The target was a DUF5776 domain-containing protein from Levilactobacillus parabrevis.

Target sequence: MTYVYTKNVATTFKPFMIYAKQGLYRYSRPTFKKNQRLAYVKHQPRIKAQTFKVVGTAQSTKGRTRYLLADGSYVTARANFVANLYWQGKDYQKLRVINPKGTYEYKQPTFNKTKRATYLKKGTVVKVKRLVRHGYMTRYQLTNGHYLTGNKQWVSVK

Starting binder, a nanobody numbered sequentially along its chain: QVQLVESGGGLVQAGGSLRLSCTASGYTSGITIMAWYRQAPGKERELVAAINKWGHTIYADSVKGRFTISRDNTKNTVSLQMDSLKPEDTAVYYCNALVHYGPSSPGPDFWGQGTQVTVSS

Predicted starting complex, target first:
Amino acid sequence: MTYVYTKNVATTFKPFMIYAKQGLYRYSRPTFKKNQRLAYVKHQPRIKAQTFKVVGTAQSTKGRTRYLLADGSYVTARANFVANLYWQGKDYQKLRVINPKGTYEYKQPTFNKTKRATYLKKGTVVKVKRLVRHGYMTRYQLTNGHYLTGNKQWVSVK
Amino acid sequence: QVQLVESGGGLVQAGGSLRLSCTASGYTSGITIMAWYRQAPGKERELVAAINKWGHTIYADSVKGRFTISRDNTKNTVSLQMDSLKPEDTAVYYCNALVHYGPSSPGPDFWGQGTQVTVSS
Repeated sequence: MTYVYTKNVATTFKPFMIYAKQGLYRYSRPTFKKNQRLAYVKHQPRIKAQTFKVVGTAQSTKGRTRYLLADGSYVTARANFVANLYWQGKDYQKLRVINPKGTYEYKQPTFNKTKRATYLKKGTVVKVKRLVRHGYMTRYQLTNGHYLTGNKQWVSVK
Repeated sequence: QVQLVESGGGLVQAGGSLRLSCTASGYTSGITIMAWYRQAPGKERELVAAINKWGHTIYADSVKGRFTISRDNTKNTVSLQMDSLKPEDTAVYYCNALVHYGPSSPGPDFWGQGTQVTVSS
């Protein structure tokens, strides 16, 4: 369930995940005044960056769109401050595993332990066949038929 | 787990007022957003109003100026004051709470059982 402010009767918002690309504040209201600041989110490298679930949007008094987060706070929607957590490109040729813990290939787009296949250590490069979606998450089908996460904290585009 | 109990529904004449109340129990420290939804027969459930922990409110256009959502975080209650009621406000009204377990762990939302509001002409 999600929250949407619109001029129409009711609309369904589709939640999505973002990460902080640089330092930013979380606010109690969509108009970003200093006395409305709740917390500073410090800059961190992408692998360690703070992530958030966006559950809605609201407008500031000047009409700027703000993201309503699942913790009830608001953050900027500006692309130089936040980005989708998942890679969205459909024409990528290769992905590289970047997370120190490595990751798994899966036999289907729904990831669970019973569907795990090959373990991929950090640094492994794999060839992509096509993009597949699973809710707000992207998966990349590999040329071997298995699926890999599109999460930017686990993989990078090569 | 969060349990939500609504009260205050009933029958009222057009132009009248009702106040709905909802009290949360259980894991209430994780509640971030409380809301009222409504569902009329044959229609999809729709957001009526929502309020975050710091008092910022969102309203459906159809109820702006007539309905007021408020929240008491110490009692874990959310209320909906409904004024200038119209027959089209007739619906089952549901309390909703969104829970947040951590920065990367958004939790589920929880629903009350609903309370009927009937506005006669």

Nothing was measured in the lab, so every structure and outcome here is a computed prediction.

## Variant 1: H56W and P106E

In the binder's CDR2, H56 lay against target R29, P30 and Y74 and hydrogen-bonded to Y74, while P106 in CDR3 rested on target K53. The H56W/P106E variant was predicted to bind far worse than its parent, the starting design. It could not be placed reliably on the target. Tryptophan may have been too bulky for the histidine's site, but either edit could have been responsible.

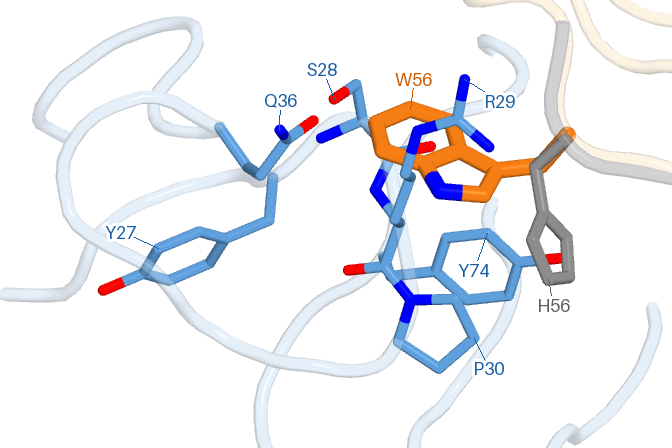
H56W overlaid on the parent's pose near target R29, P30 and Y74, with the old side chain gray, the new one orange and target residues blue. Throughout, dashed lines are the polar contacts of just the one model drawn; the description keeps to bonds found in a majority of the models.

## Variant 2: W54N and P103I

W54 in CDR2 covered target S28, L38, G72 and S73, and its backbone hydrogen-bonded to target R29. P103 in CDR3 only grazed target Q50, T51 and F52. For this variant, predicted binding deteriorated sharply, and no dependable complex emerged. Losing the broad tryptophan ring was the likelier cause, though P103I was not tested separately.

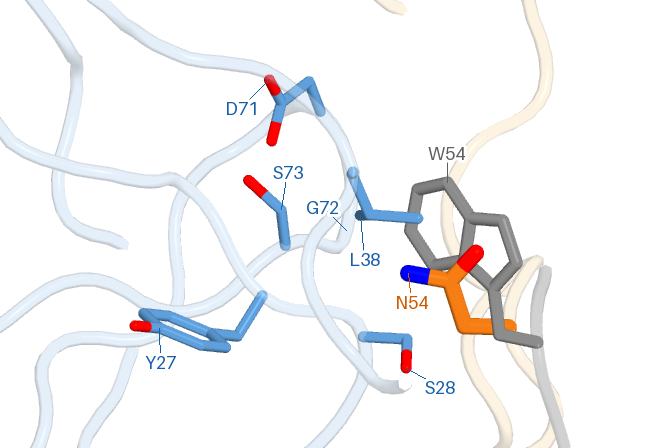
W54N overlaid on the parent's pose, with target S28, L38, G72 and S73.

## Variant 3: D109Q

D109 in CDR3 sat against target M1. D109Q seemed to help predicted binding, and the variant became the parent. The glutamine lay along target Y3 and hydrogen-bonded to its backbone, and binder Y37 also gained contact with Y3. The benefit could have come from these contacts or from removing a charge that was costly to bury.

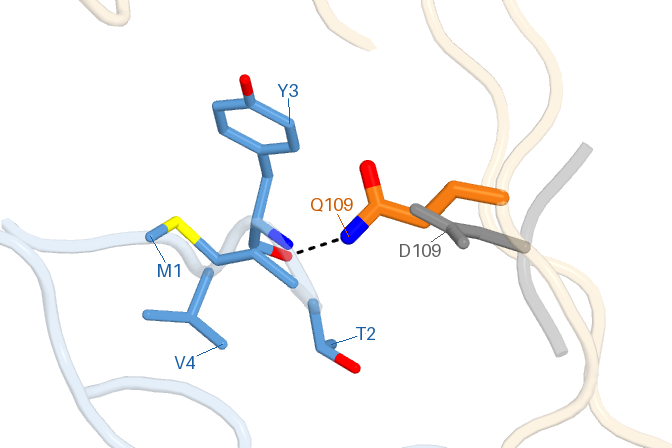
D109Q beside target M1, T2, Y3 and V4.

## Variant 4: Q109V

Q109V replaced the glutamine that engaged target Y3 with a short, nonpolar side chain. With this edit, predicted binding came out about equal to the parent's, and Q109 was kept. The binder moved, V109 made no lasting contact, and binder Y37 left target Y3. Since those contacts proved dispensable, the earlier gain more likely came from removing the aspartate.

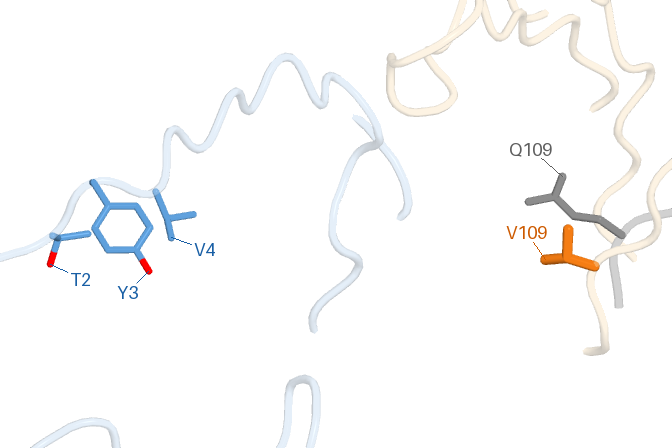
Q109V beside target T2, Y3 and V4.

## Variant 5: L98R and P106Y

Both edits lay in CDR3, where L98 touched target V55 and P106 touched target K53. The L98R/P106Y variant was predicted to bind better and became the parent.

In an adjusted pose, Y106 spread across target M17, F52, K53 and A70 and hydrogen-bonded to the backbone of T51. R98 reached target V55 and A70, although its positive charge came close to that of target K53. Binder I58 picked up target A58, while binder Y37 lost target Y3. The tyrosine's wider coverage offered a plausible explanation, but neither edit was isolated.

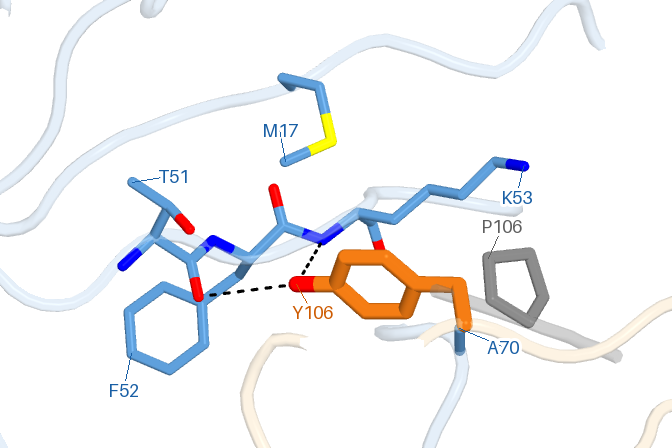
P106Y among target M17, T51, F52, K53 and A70.

## Variant 6: T32Q, N52R, P103L and S104E

T32 in CDR1 touched target D71 and hydrogen-bonded to the backbone of A70. N52 in CDR2 sat against target G72 and hydrogen-bonded to the backbones of S28 and G72. In CDR3, P103 skimmed target Q50 and S104 had no stable contact.

For this variant, predicted binding fell steeply, leaving no trustworthy pose. Longer side chains at 32 and 52 may not have fitted so close to the target's backbone, though the CDR3 edits could also have contributed.

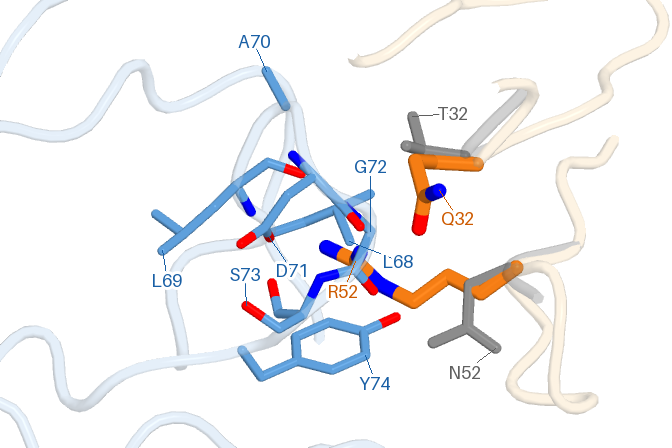
N52R and T32Q overlaid on the parent's pose, near target A70, D71, G72 and Y74.

## Variant 7: T32K, N52T, W54R and Y106W

Binder T32, N52 and W54 together held the target's A70–S73 stretch, with N52 and W54 also reaching target S28. Y106 covered the patch around target M17 and K53. These edits seemed to hurt predicted binding badly, and the binder found no convincing placement. So many contacting residues had changed together that no single edit could be blamed.

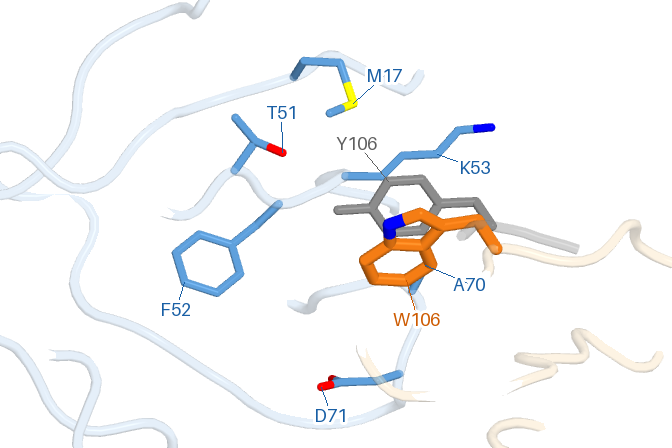
Y106W overlaid on the parent's pose, with target M17, T51, F52 and K53.

## Variant 8: N52S, I58L, P103L and Y106F

N52 hydrogen-bonded to the backbones of target S28 and G72, and Y106 to that of target T51. I58 in CDR2 touched target A58, and P103 brushed target Q50. With these edits, predicted binding came out far weaker than the parent's, with no reliable structure. Serine is shorter than asparagine and phenylalanine lacks tyrosine's hydroxyl, so even these modest changes may have cost important hydrogen bonds.

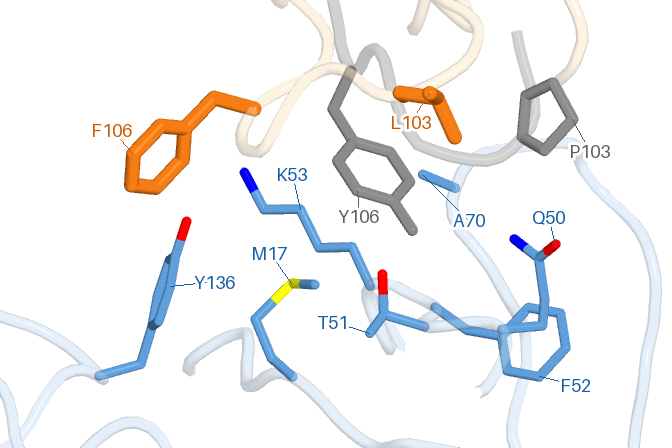
Y106F and P103L overlaid on the parent's pose, near target M17, Q50, T51 and K53.

## Variant 9: Y101L

Y101 in CDR3 had no persistent contact with the target. The Y101L variant was predicted to bind about as well as the parent and was not carried forward. Leucine also stayed clear of the target, which probably explained the tolerance. The binder repositioned and its I58 lost target A58, suggesting that this contact mattered little.

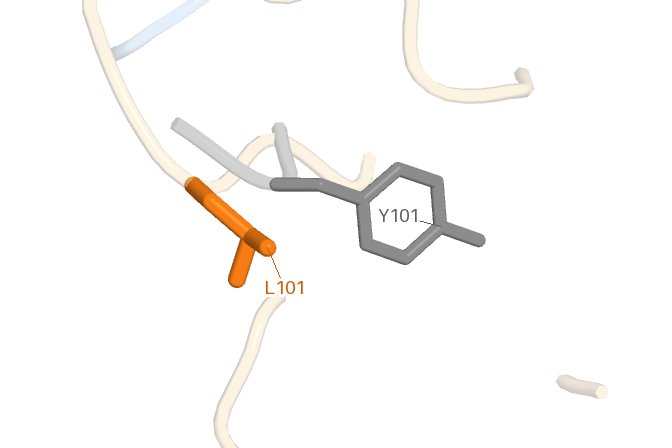
Y101L, with no target residue close enough to be drawn.

## Variant 10: W54R

This edit changed only the tryptophan lying across target S28, L38, G72 and S73. For the W54R variant, predicted binding worsened drastically, and no credible pose remained. A flexible, charged arginine probably could not replace a flat ring over these small and nonpolar residues. Asparagine, present in variant 2, also lacks that ring, and W54R alone could have accounted for the result of variant 7.

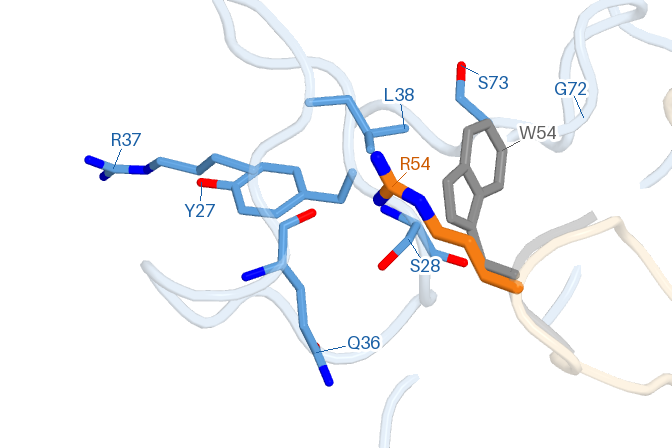
W54R overlaid on the parent's pose, with target S28, R37, L38, G72 and S73.

## Variant 11: I33T, G55L, H100F and Y106F

I33 in CDR1 nestled against target L68 and G72, and G55 in CDR2 grazed target R29. In CDR3, H100 touched target A70 and D71, while Y106 covered target M17, F52, K53 and A70 and bonded to T51. This combination seemed to do severe harm to predicted binding.

In the altered pose, T33 only skimmed target Y5 and G72, whereas L55 and F100 kept their predecessors' contacts. F106 slid toward target P15, F16 and Y136, keeping M17 and K53 but losing the T51 hydrogen bond. Binder T32 also lost its bond to target A70. Poorer nonpolar packing at 33 and the missing hydroxyl at 106 were both plausible causes.

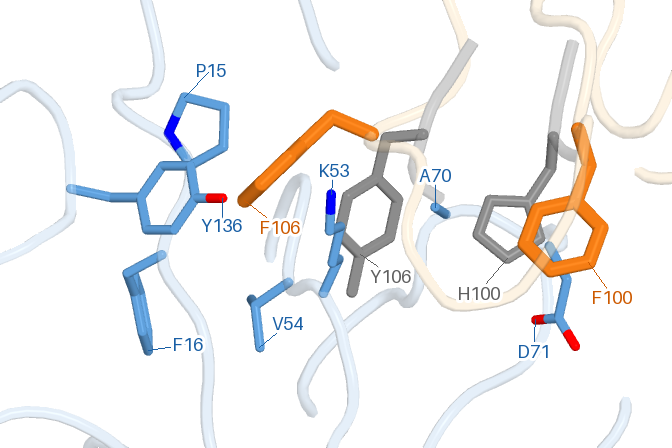
Y106F and H100F, with the old binder overlaid on the new pose, near target P15, F16, K53, A70 and D71.

## Variant 12: T32I and I33F

These CDR1 neighbors flanked one target loop, with T32 meeting A70 and D71, and I33 meeting L68 and G72. With T32I/I33F, predicted binding came out much weaker than the parent's, and the placement was uncertain. Both edits added bulk, so one or both may have crowded the loop.

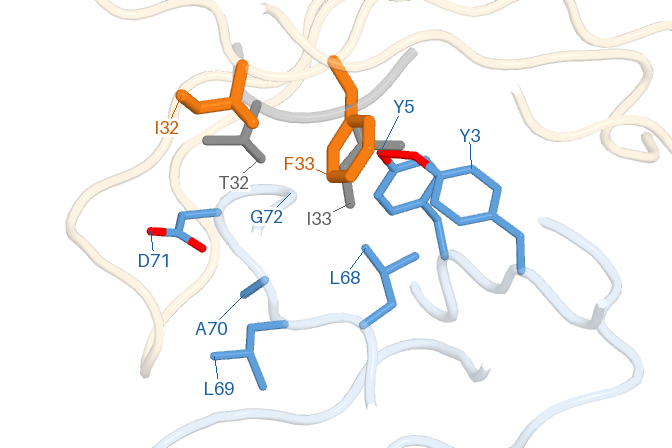
I33F and T32I near target L68, A70, D71 and G72.

## Variant 13: T28I, S29F, T32V and Y101L

Of these binder residues, only T32 held a steady contact, touching target D71 and hydrogen-bonding to the backbone of A70. T28 and S29 in CDR1 and Y101 in CDR3 made none. This variant was predicted to bind better, and it became the parent with all four edits.

V32, similar in size to threonine, gave up the hydrogen bond and settled against target D71 and G72. I28, F29 and L101 stayed off the target, and binder I58 lost target A58. The binder's framework gained contacts: Y37 met target T11, E44 formed a salt bridge with target K14, and R45 made a backbone-to-backbone hydrogen bond with target A10. These may have supplied the gain, but which edit brought them about was unclear. Y101L alone had made little difference.

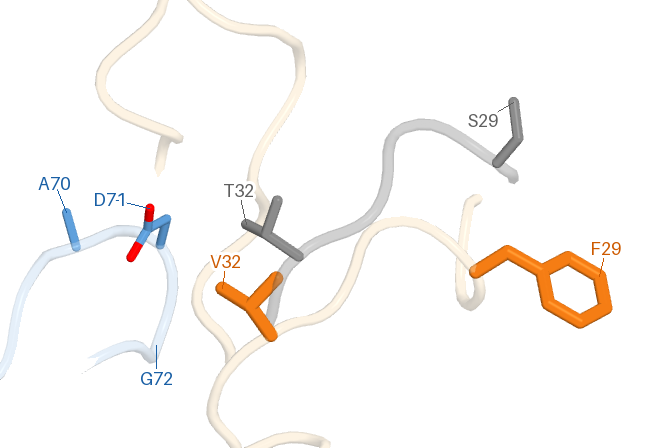
T32V and S29F, with target A70, D71 and G72.

## Variant 14: N52Q

N52Q added one methylene to the side chain that hydrogen-bonded to the backbones of target S28 and G72. For this variant, predicted binding declined steeply, and no well-defined complex formed. Because the amide was retained, the result suggested that its exact reach mattered. That also fitted the earlier variants carrying arginine, threonine or serine here, although those had other edits.

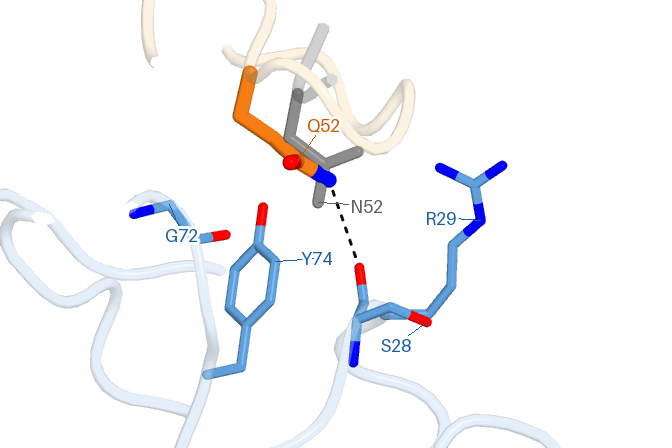
N52Q among target S28, R29, G72 and Y74.

## Variant 15: V32T and R98L

These edits restored two starting residues. V32 had rested on target D71 and G72, and R98 on target V55, close to the like-charged K53. The pair seemed to hurt predicted binding greatly.

T32 regained its hydrogen bond to target A70, and binder L98 and H100 both touched that residue. However, the binder moved, and its E44 lost target A10, T11 and the salt bridge to K14. The local gains, including relief of the apparent repulsion, may have come at the expense of the framework's fit. The two edits' effects could not be separated.

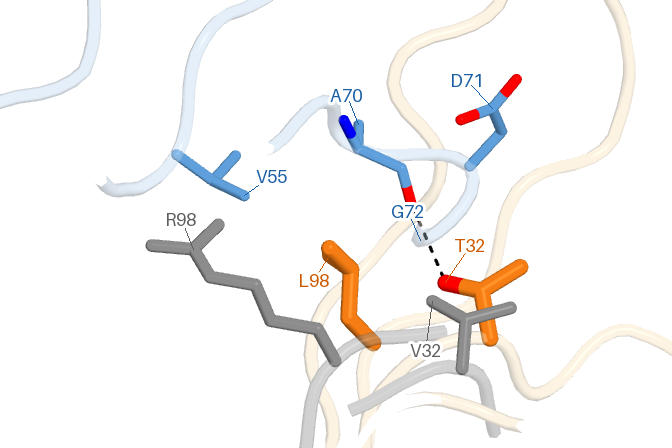
V32T and R98L near target V55, A70, D71 and G72.

## Variant 16: I33N and H56Y

I33 lay against target L68 and G72, while H56 contacted target R29 and P30 and hydrogen-bonded to Y74. With I33N/H56Y, predicted binding came out far below the parent's, and no pose could be trusted. Asparagine put a polar group where a nonpolar one had fitted, and tyrosine, like tryptophan earlier, may have been too large at 56. Either could have explained the loss.

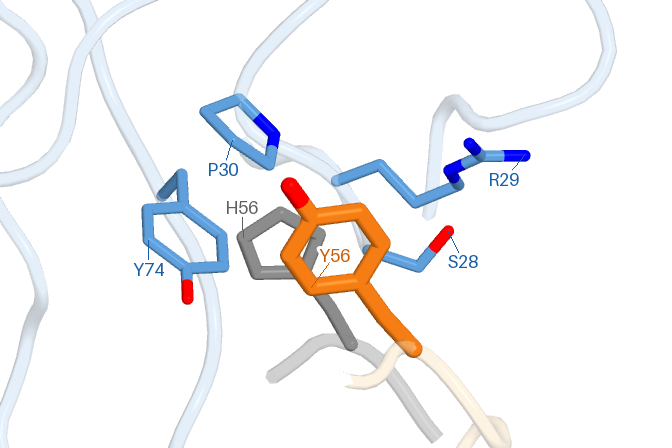
H56Y near target S28, R29, P30 and Y74.

## The best design and what the target wants

Variant 13 was the best overall, carrying T28I, S29F, T32V, L98R, Y101L, P106Y and D109Q. It was predicted to bind far better than the starting design, with a confidently modelled interface.

Final sequence: QVQLVESGGGLVQAGGSLRLSCTASGYIFGIVIMAWYRQAPGKERELVAAINKWGHTIYADSVKGRFTISRDNTKNTVSLQMDSLKPEDTAVYYCNARVHLGPSSYGPQFWGQGTQVTVSS

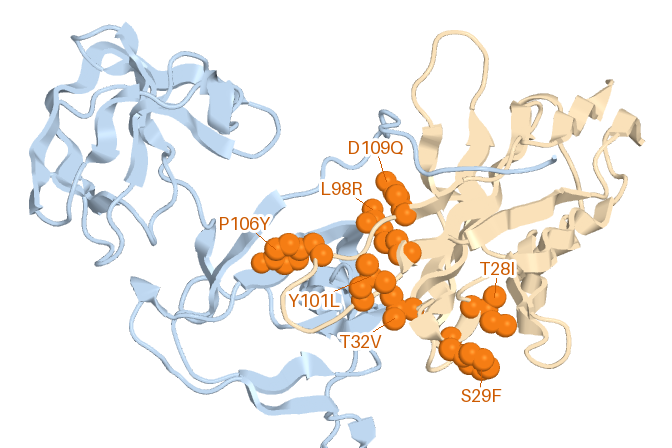
The whole final complex, with the target pale blue, the binder pale orange and side chains that differ from the start shown as orange spheres.

The predictions most clearly favored keeping CDR2's fit against target S28–P30 and G72–Y74. Single edits supported a short amide, asparagine, at binder position 52 and a broad tryptophan ring at 54. Evidence from combined edits favored histidine at 56 and compact nonpolar side chains in CDR1, with valine at 32 and isoleucine at 33, against target L68, D71 and G72.

In CDR3, the predictions favored tyrosine at 106, covering target M17 and K53 and hydrogen-bonding to T51, along with arginine at 98 against target V55, though neither was tested alone. Position 109 did better uncharged, and 101 accepted tyrosine or leucine. The favored pose also laid binder Y37, E44, R45, E46 and W111 along target V9–T12, with E44 paired to target K14, but these framework positions were never edited.

The predictions argued against lengthening N52, removing the ring at 54 or keeping aspartate at 109. More tentatively, they disfavored larger rings at 56, polar or bulky residues at 33, and loss of the tyrosine hydroxyl at 106.